# Changing a nanobody, side chain by side chain, against a COQ10 START domain

The surface this nanobody covers is a patch of β-strands, bordered by loops and a stretch of helix, with both charged and oily side chains. It belongs to a coenzyme Q-binding protein COQ10 START domain-containing protein from a SAR86 cluster bacterium. All structures and binding effects here are computed rather than measured, so they may be mistaken.

Target sequence: MPSNFNYEEFIAKDSKEVFELISNFEDYKNFLPGCTDSEILSRTKDYDIGRLNFNFFNKDYFIESRNSKMPTELNIKQLKGPFNSLDASWKVVEKDLGCLVIFSVEFNAPILLRPFMQQSLIDTFASKFISAFLKKVS

Starting nanobody: DVQLVESGGGLVQPGGSLRLSCAASESIYRFNTLAWYRQGPGEQRELVAVIAIIGEDTYADSVKGRFTISRDNAKNMVYLLMSNLRPEDTAVYYCNRLDGSPWGQGTQVTVSS

Computed backbone of the complex, before any changes:
Amino acid sequence: MPSNFNYEEFIAKDSKEVFELISNFEDYKNFLPGCTDSEILSRTKDYDIGRLNFNFFNKDYFIESRNSKMPTELNIKQLKGPFNSLDASWKVVEKDLGCLVIFSVEFNAPILLRPFMQQSLIDTFASKFISAFLKKVS
Amino acid sequence: DVQLVESGGGLVQPGGSLRLSCAASESIYRFNTLAWYRQGPGEQRELVAVIAIIGEDTYADSVKGRFTISRDNAKNMVYLLMSNLRPEDTAVYYCNRLDGSPWGQGTQVTVSS
């Protein structure tokens, strides 16, 4: 049974500037909670292969992903990592006085993580990540 | 089919205050970014303020420091407190979601001596 989180927020900043900051995958180690490294392993015409390393509760994790970047949208699909599946997206839509930032993630957790997959816990974790992104683009 | 309903407009003198209210259905309130707009005589509709969930509320430069947007989650209400009103604030005020259509009837605010 997949878990999900969806979020939108208006940002009073230029949409291209906001998207550039959000989609700078290699900068994630500098602001995401628990992220210890972020890099692009390879680039192709259609997508990049990225890697994120995390440390949570003194344990190391990594996610390798297919990152598809379009003019106002970044899609991140787990290829290797701790989830059975994970798909995330950022969209930035130009609006009067600023832009609307839209984030979505859908994932299937392994059995060991399922007790933590209550929506309130998912919301708490996702909100911390979103808050870090919002701070970066402010 | 309840939409967004604006209220609280009226005639005020320059320097006066009004509080506008926006009543929303639960589904619209929960799933949308809500905002106040206004349209003055012969002008295009313009964004006035946007209510934030996590970030900071946003205001047009012309109203910063004078208008305050706020919300009441229990009542699914968004408010616009307008202070130190000026004649140029005369407009029909609308509440809507950011990509919203259709528009309601709005609420008229007239600032005149």

Residues are numbered sequentially along each chain, not by an antibody scheme. Each candidate is built from the best design so far and compared with it. At the outset, the nanobody has no reliable predicted position on the target.

## T58I

Q: What does T58I, which removes a hydroxyl from CDR2, do?

A: It is predicted to be harmful and is dropped. Isoleucine is oilier than threonine, but neither design docks convincingly, so the comparison is uncertain and no contact explains it.

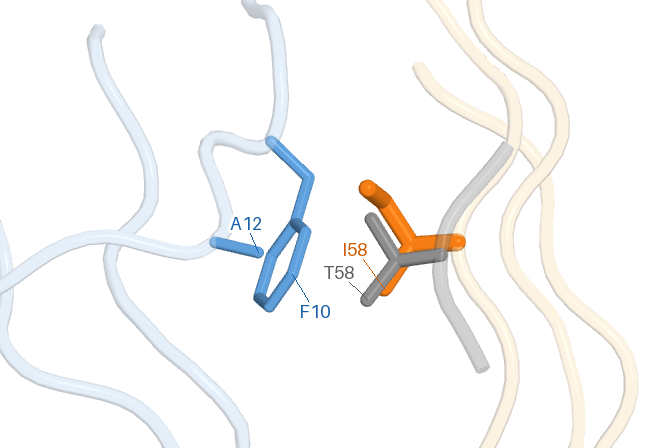
T58I near target F10 and A12, with the old side chain gray, the new one orange and target residues blue. Each close-up shows one of several predicted models, with close polar atoms joined by dashes; the text goes by what most predictions agree on, which may be fewer bonds.

## T33H

Q: How does T33H, a ring in CDR1, fare?

A: The modelled interaction gets weaker, and T33 stays. Histidine needs more room than threonine, but with both placements uncertain, crowding is only a guess.

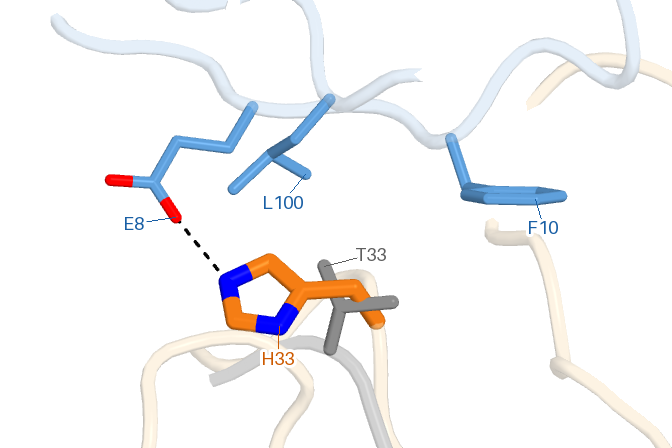
T33H with target E8, F10 and L100.

## N32R

Q: What happens when N32R adds a positive charge to CDR1?

A: The change is predicted to be helpful and is kept. The nanobody now settles into a credible position, with R32 lying against target E8. A long, positive side chain plausibly suits this acidic neighbor, although no salt bridge appears in this model.

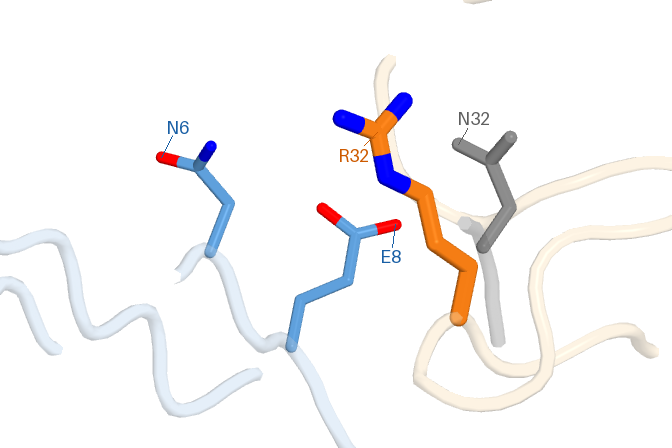
N32R with target N6 and E8, the old binder laid onto the new pose.

## Y29F

Q: What comes of Y29F, which takes a hydroxyl off a CDR1 ring?

A: The modelled interaction gets much stronger, and F29 is carried forward. Neither ring makes lasting contact with the target. Elsewhere, binder T33 gains a backbone-to-backbone hydrogen bond with target E8 and a hydrogen bond to the backbone of target F10, while binder I54 leaves target Y7. The effect seems indirect, perhaps through the shape of CDR1.

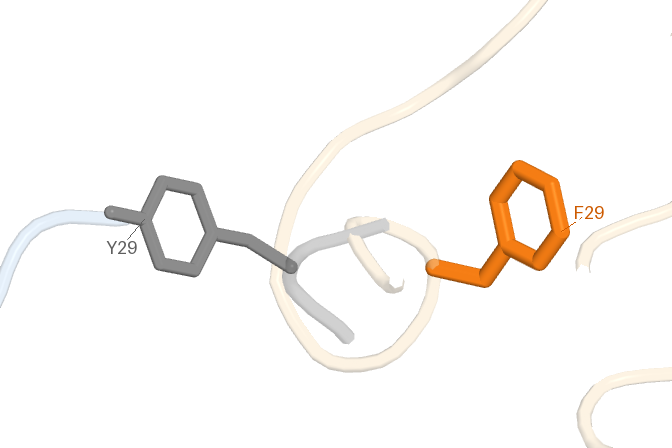
Y29F, the old binder laid onto the new pose, with no target residue close enough to draw.

## A52F

Q: How does A52F, a much larger side chain in CDR2, affect the design?

A: It is predicted to be very harmful, so A52 remains. Alanine only grazes target E9, and with phenylalanine the nanobody can no longer be placed reliably. There may be too little space for a ring.

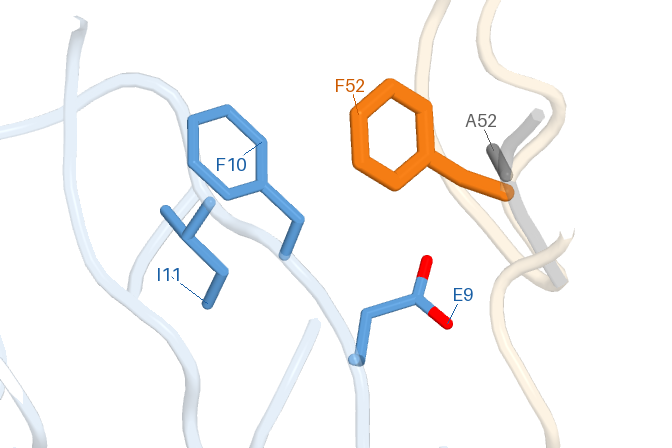
A52F with target E9, F10 and I11.

## R32H+Y59W

Q: What does R32H+Y59W, spanning CDR1 and CDR2, bring?

A: A far weaker modelled interaction, and both changes are discarded. Binder R32 rests against target N6 and E8, and binder Y59 brushes target L97. The candidate has no dependable binding position. Histidine is shorter than arginine and mostly neutral, while tryptophan adds bulk, so either could be responsible.

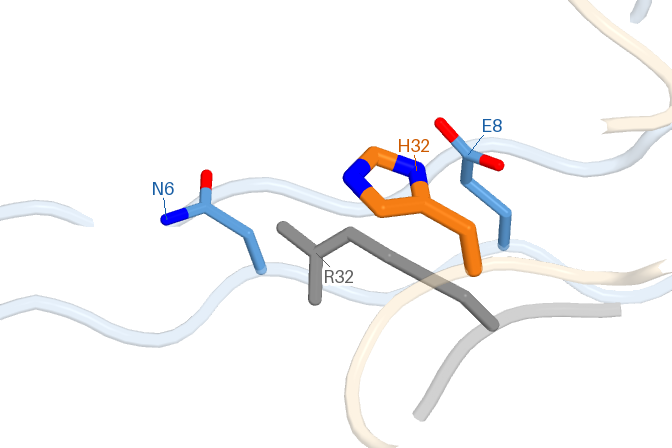
R32H with target N6 and E8, the candidate laid onto the earlier design's pose.

## T33S

Q: What is the effect of T33S, which trims a methyl group from CDR1?

A: The modelled interaction gets stronger, and this becomes the best design so far. Serine keeps threonine's hydrogen bonds to the backbone of target E8 and F10 and its contact with E9, but stops pressing against F10. Binder R32 now forms a salt bridge with target E8, and binder I54 returns to target Y7. A smaller side chain may let the loop sit more comfortably, which would also fit the histidine result.

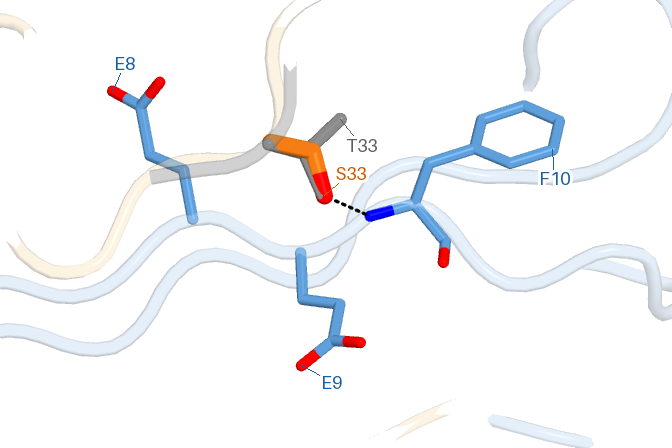
T33S with target E8, E9 and F10.

## L98F

Q: How does the CDR3 change L98F turn out?

A: It is predicted to be harmful, and leucine stays. Both side chains nestle against target F10 and L100, but the backbone hydrogen bond to target K95 disappears with phenylalanine. So does the salt bridge from binder R97 to target E8. Binder D99 is no longer close to the like charge of E8, but that relief apparently does not compensate. The ring may be shifting CDR3.

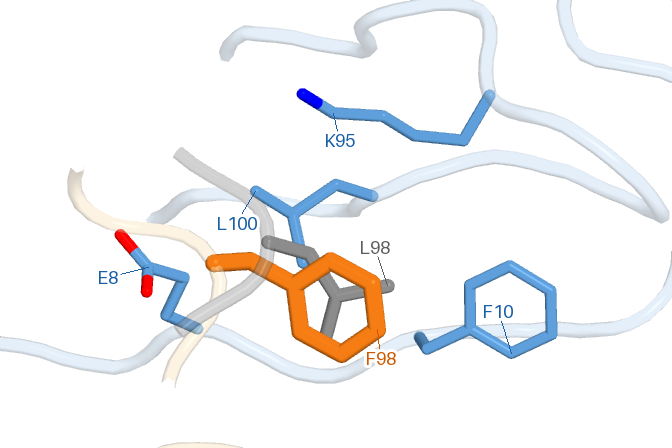
L98F with target E8, F10, K95 and L100.

## I54L

Q: What follows from I54L, which moves a side-chain branch in CDR2?

A: The modelled interaction weakens, so I54 is retained. Isoleucine touches target Y7 and the helix residues I130, S131 and L134. Leucine keeps Y7, I130 and the backbone hydrogen bond to E9, but trades S131 and L134 for S127. Binder I53 also loses target Y7, while binder L47 gains target F10. The two side chains are similarly oily, so shape probably makes the difference.

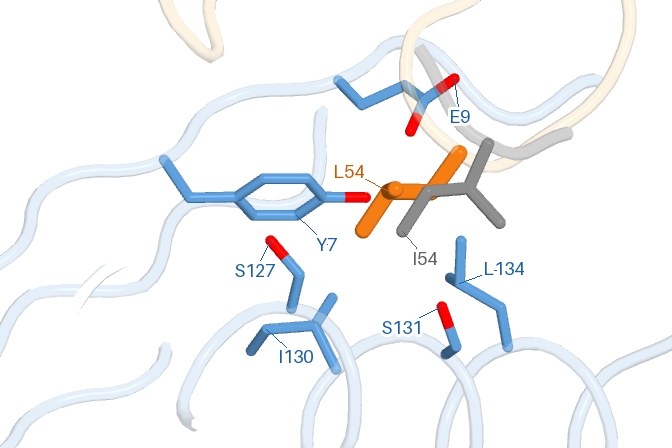
I54L with target Y7, E9, S127, I130, S131 and L134.

## F31E+A52Y

Q: Where does F31E+A52Y, an acid in CDR1 and a ring in CDR2, lead?

A: To a much weaker modelled interaction, and neither change is kept. Binder F31 lies against target F5, Y7 and D123 and pairs its backbone with E8, while binder A52 skims target E9. The candidate does not dock convincingly. Glutamate replaces an aromatic surface with a negative charge near acidic D123, which looks unfavorable. However, a ring at 52 has already been costly alone, so the damage cannot be pinned on F31E.

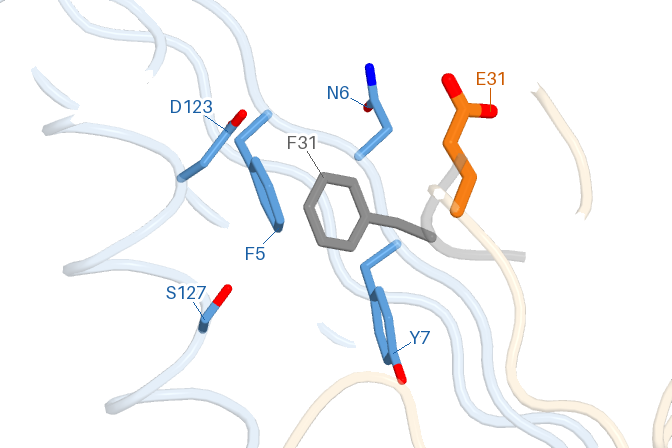
F31E with target F5, N6, Y7, D123 and S127.

## V50Y

Q: What does V50Y, at the base of CDR2, do to the interface?

A: It is predicted to be strongly harmful and is set aside. Valine sits against target F10, whereas tyrosine leaves the nanobody's position unresolved. Aromatic rings can stack well, but this spot may only have room for a compact side chain.

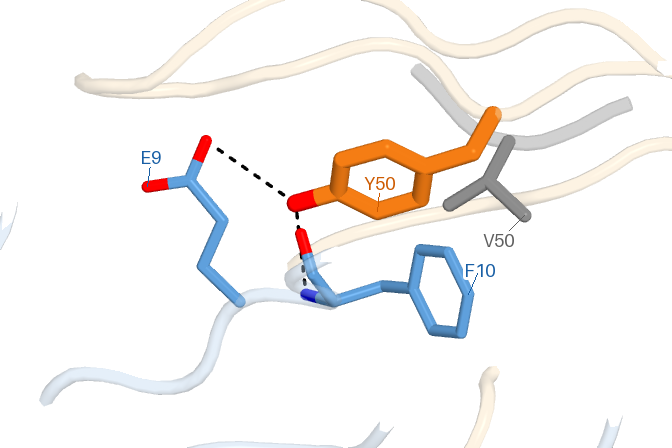
V50Y with target E9 and F10.

## S33G+I54V

Q: How does S33G+I54V, which shrinks a side chain in both CDR1 and CDR2, compare?

A: The modelled interaction gets much weaker, and the pair is dropped. Binder S33 hydrogen-bonds to the target's backbone at E8 and F10, and binder I54 spans target Y7 and the helix. No trustworthy arrangement remains in the candidate. Glycine removes a hydroxyl and may loosen the loop, while valine shortens the reach, and their effects cannot be separated.

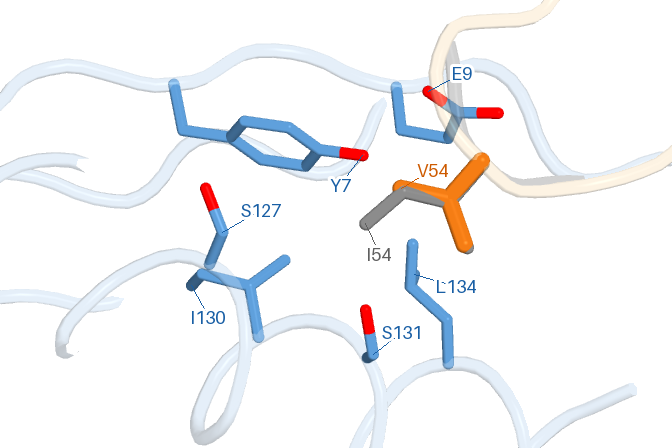
I54V with target Y7, E9, S127, I130, S131 and L134.

## R32G

Q: What happens when R32G removes this CDR1 side chain?

A: The change is predicted to be very harmful, and R32 stays. Arginine both leans on target E8 and forms a salt bridge with it, while glycine hardly reaches it. Binder I54 also comes away from target Y7 and I130, though binder T58 gains target L97. Lost charge, lost contact area and added flexibility could all contribute.

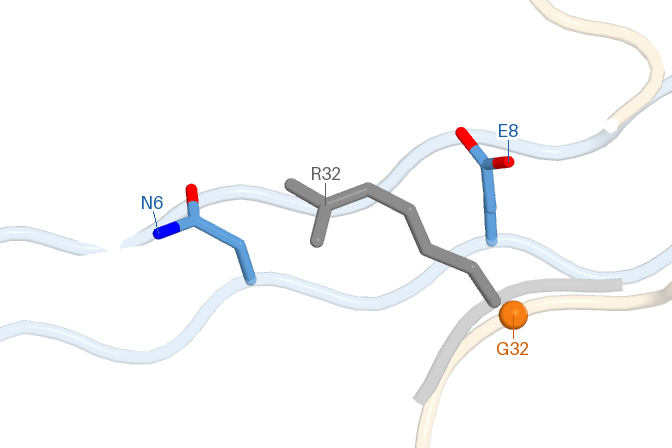
R32G with target N6 and E8.

## R32Q

Q: And what of R32Q, a neutral, polar side chain in the same place?

A: The modelled interaction is far weaker, so arginine is retained. Glutamine still rests against target E8 but cannot form the salt bridge. Together with the asparagine and glycine results, this suggests that touching E8 is not enough and that positive charge matters.

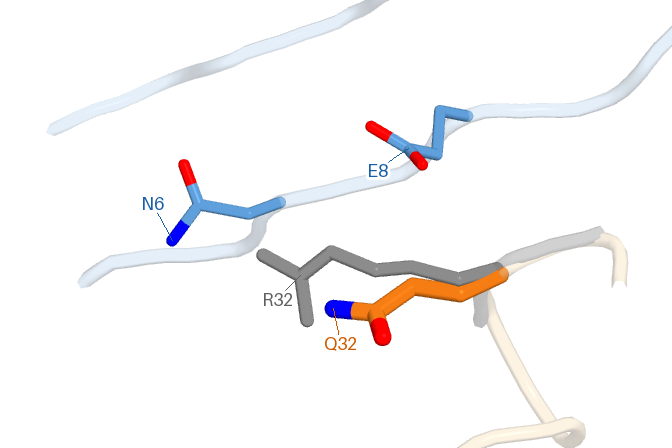
R32Q with target N6 and E8.

## L34M+I53L

Q: What results from L34M+I53L, a hydrophobic swap in both CDR1 and CDR2?

A: The pair is predicted to be helpful, and both changes are kept. Binder position 34 has no persistent target contact before or after. L53 keeps isoleucine's contact with target Y7 and backbone hydrogen bond to E9, but no longer presses against E9. Binder S33 gains a hydrogen bond to target E9, binder T58 meets target L97, and binder D99 meets target L100. Meanwhile, binder I54 loses target Y7 and I130. The interface seems to resettle, and neither change can be credited alone.

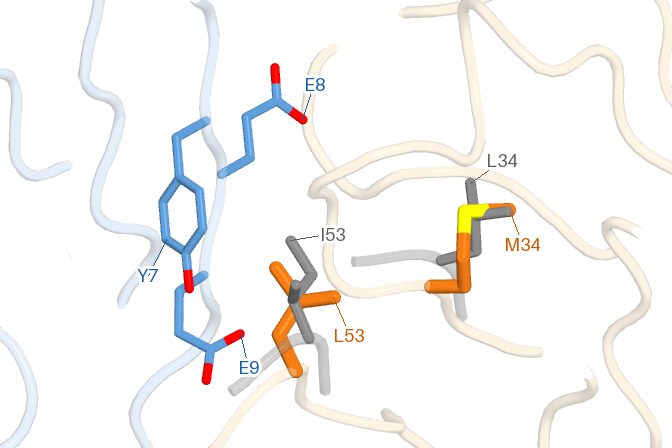
I53L and L34M with target Y7, E8 and E9.

## L53T

Q: How does L53T, a smaller and more polar residue in CDR2, perform?

A: The modelled interaction gets much weaker, and L53 stays. Threonine keeps the backbone hydrogen bond to target E9 but loses Y7. The binder also loses S33's hydrogen bond to target E9, T58's contact with target L97 and R97's salt bridge with target E8. New contacts from binder L47, A52 and I54, to target F10, E9 and Y7 respectively, do not make up for this. Leucine and isoleucine both reach Y7, suggesting that this position needs a sizeable oily side chain.

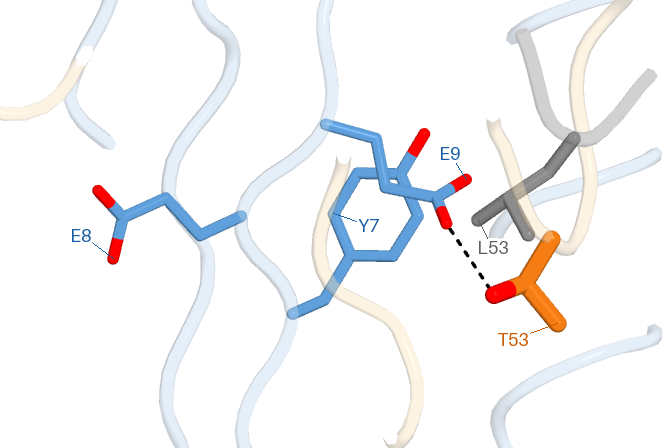
L53T with target Y7, E8 and E9.

## The resulting design

The best design overall carries Y29F+N32R+T33S+L34M+I53L. Its predicted interaction is far stronger than the starting nanobody's, and its interface is modelled with confidence.

Final nanobody: DVQLVESGGGLVQPGGSLRLSCAASESIFRFRSMAWYRQGPGEQRELVAVIALIGEDTYADSVKGRFTISRDNAKNMVYLLMSNLRPEDTAVYYCNRLDGSPWGQGTQVTVSS

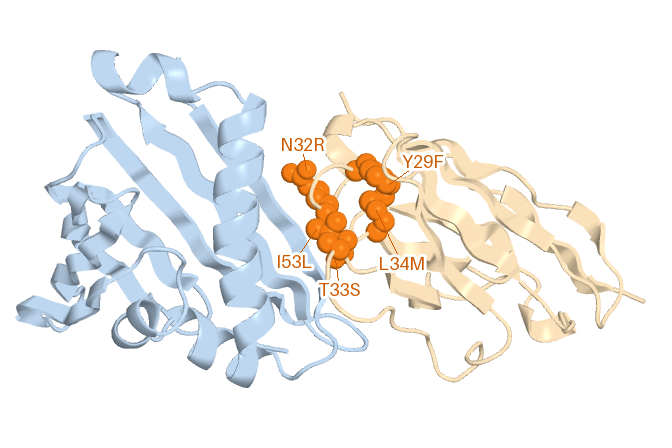
The whole final complex, with the target pale blue, the binder pale orange and side chains that differ from the start as orange spheres.

## What this target wants from a binder

The predictions favor a binder that hydrogen-bonds along the target strand from Y7 to F10. Binder F31 and S33 pair their backbones with target E8, while the backbones of binder L53, I54 and G55 bond to target E9. A small hydroxyl-bearing side chain suits position 33.

They also favor positive charges facing the target's acids. Arginine at binder 32 has the clearest support, and it shares target E8 with binder R97. Binder R30 pairs with target D123, though it is never varied.

Around this polar core, the models prefer well-fitted hydrophobic side chains. Binder F31 and L53 cover target Y7, binder V50 and L98 cover target F10, and binder I54 reaches the helix at target S131 and L134. Away from the contacts, phenylalanine is favored over tyrosine at binder 29.

In the binder, the predictions argue against rings at 50, 52 and 98, a neutral residue at 32, threonine at 53 and leucine at 54.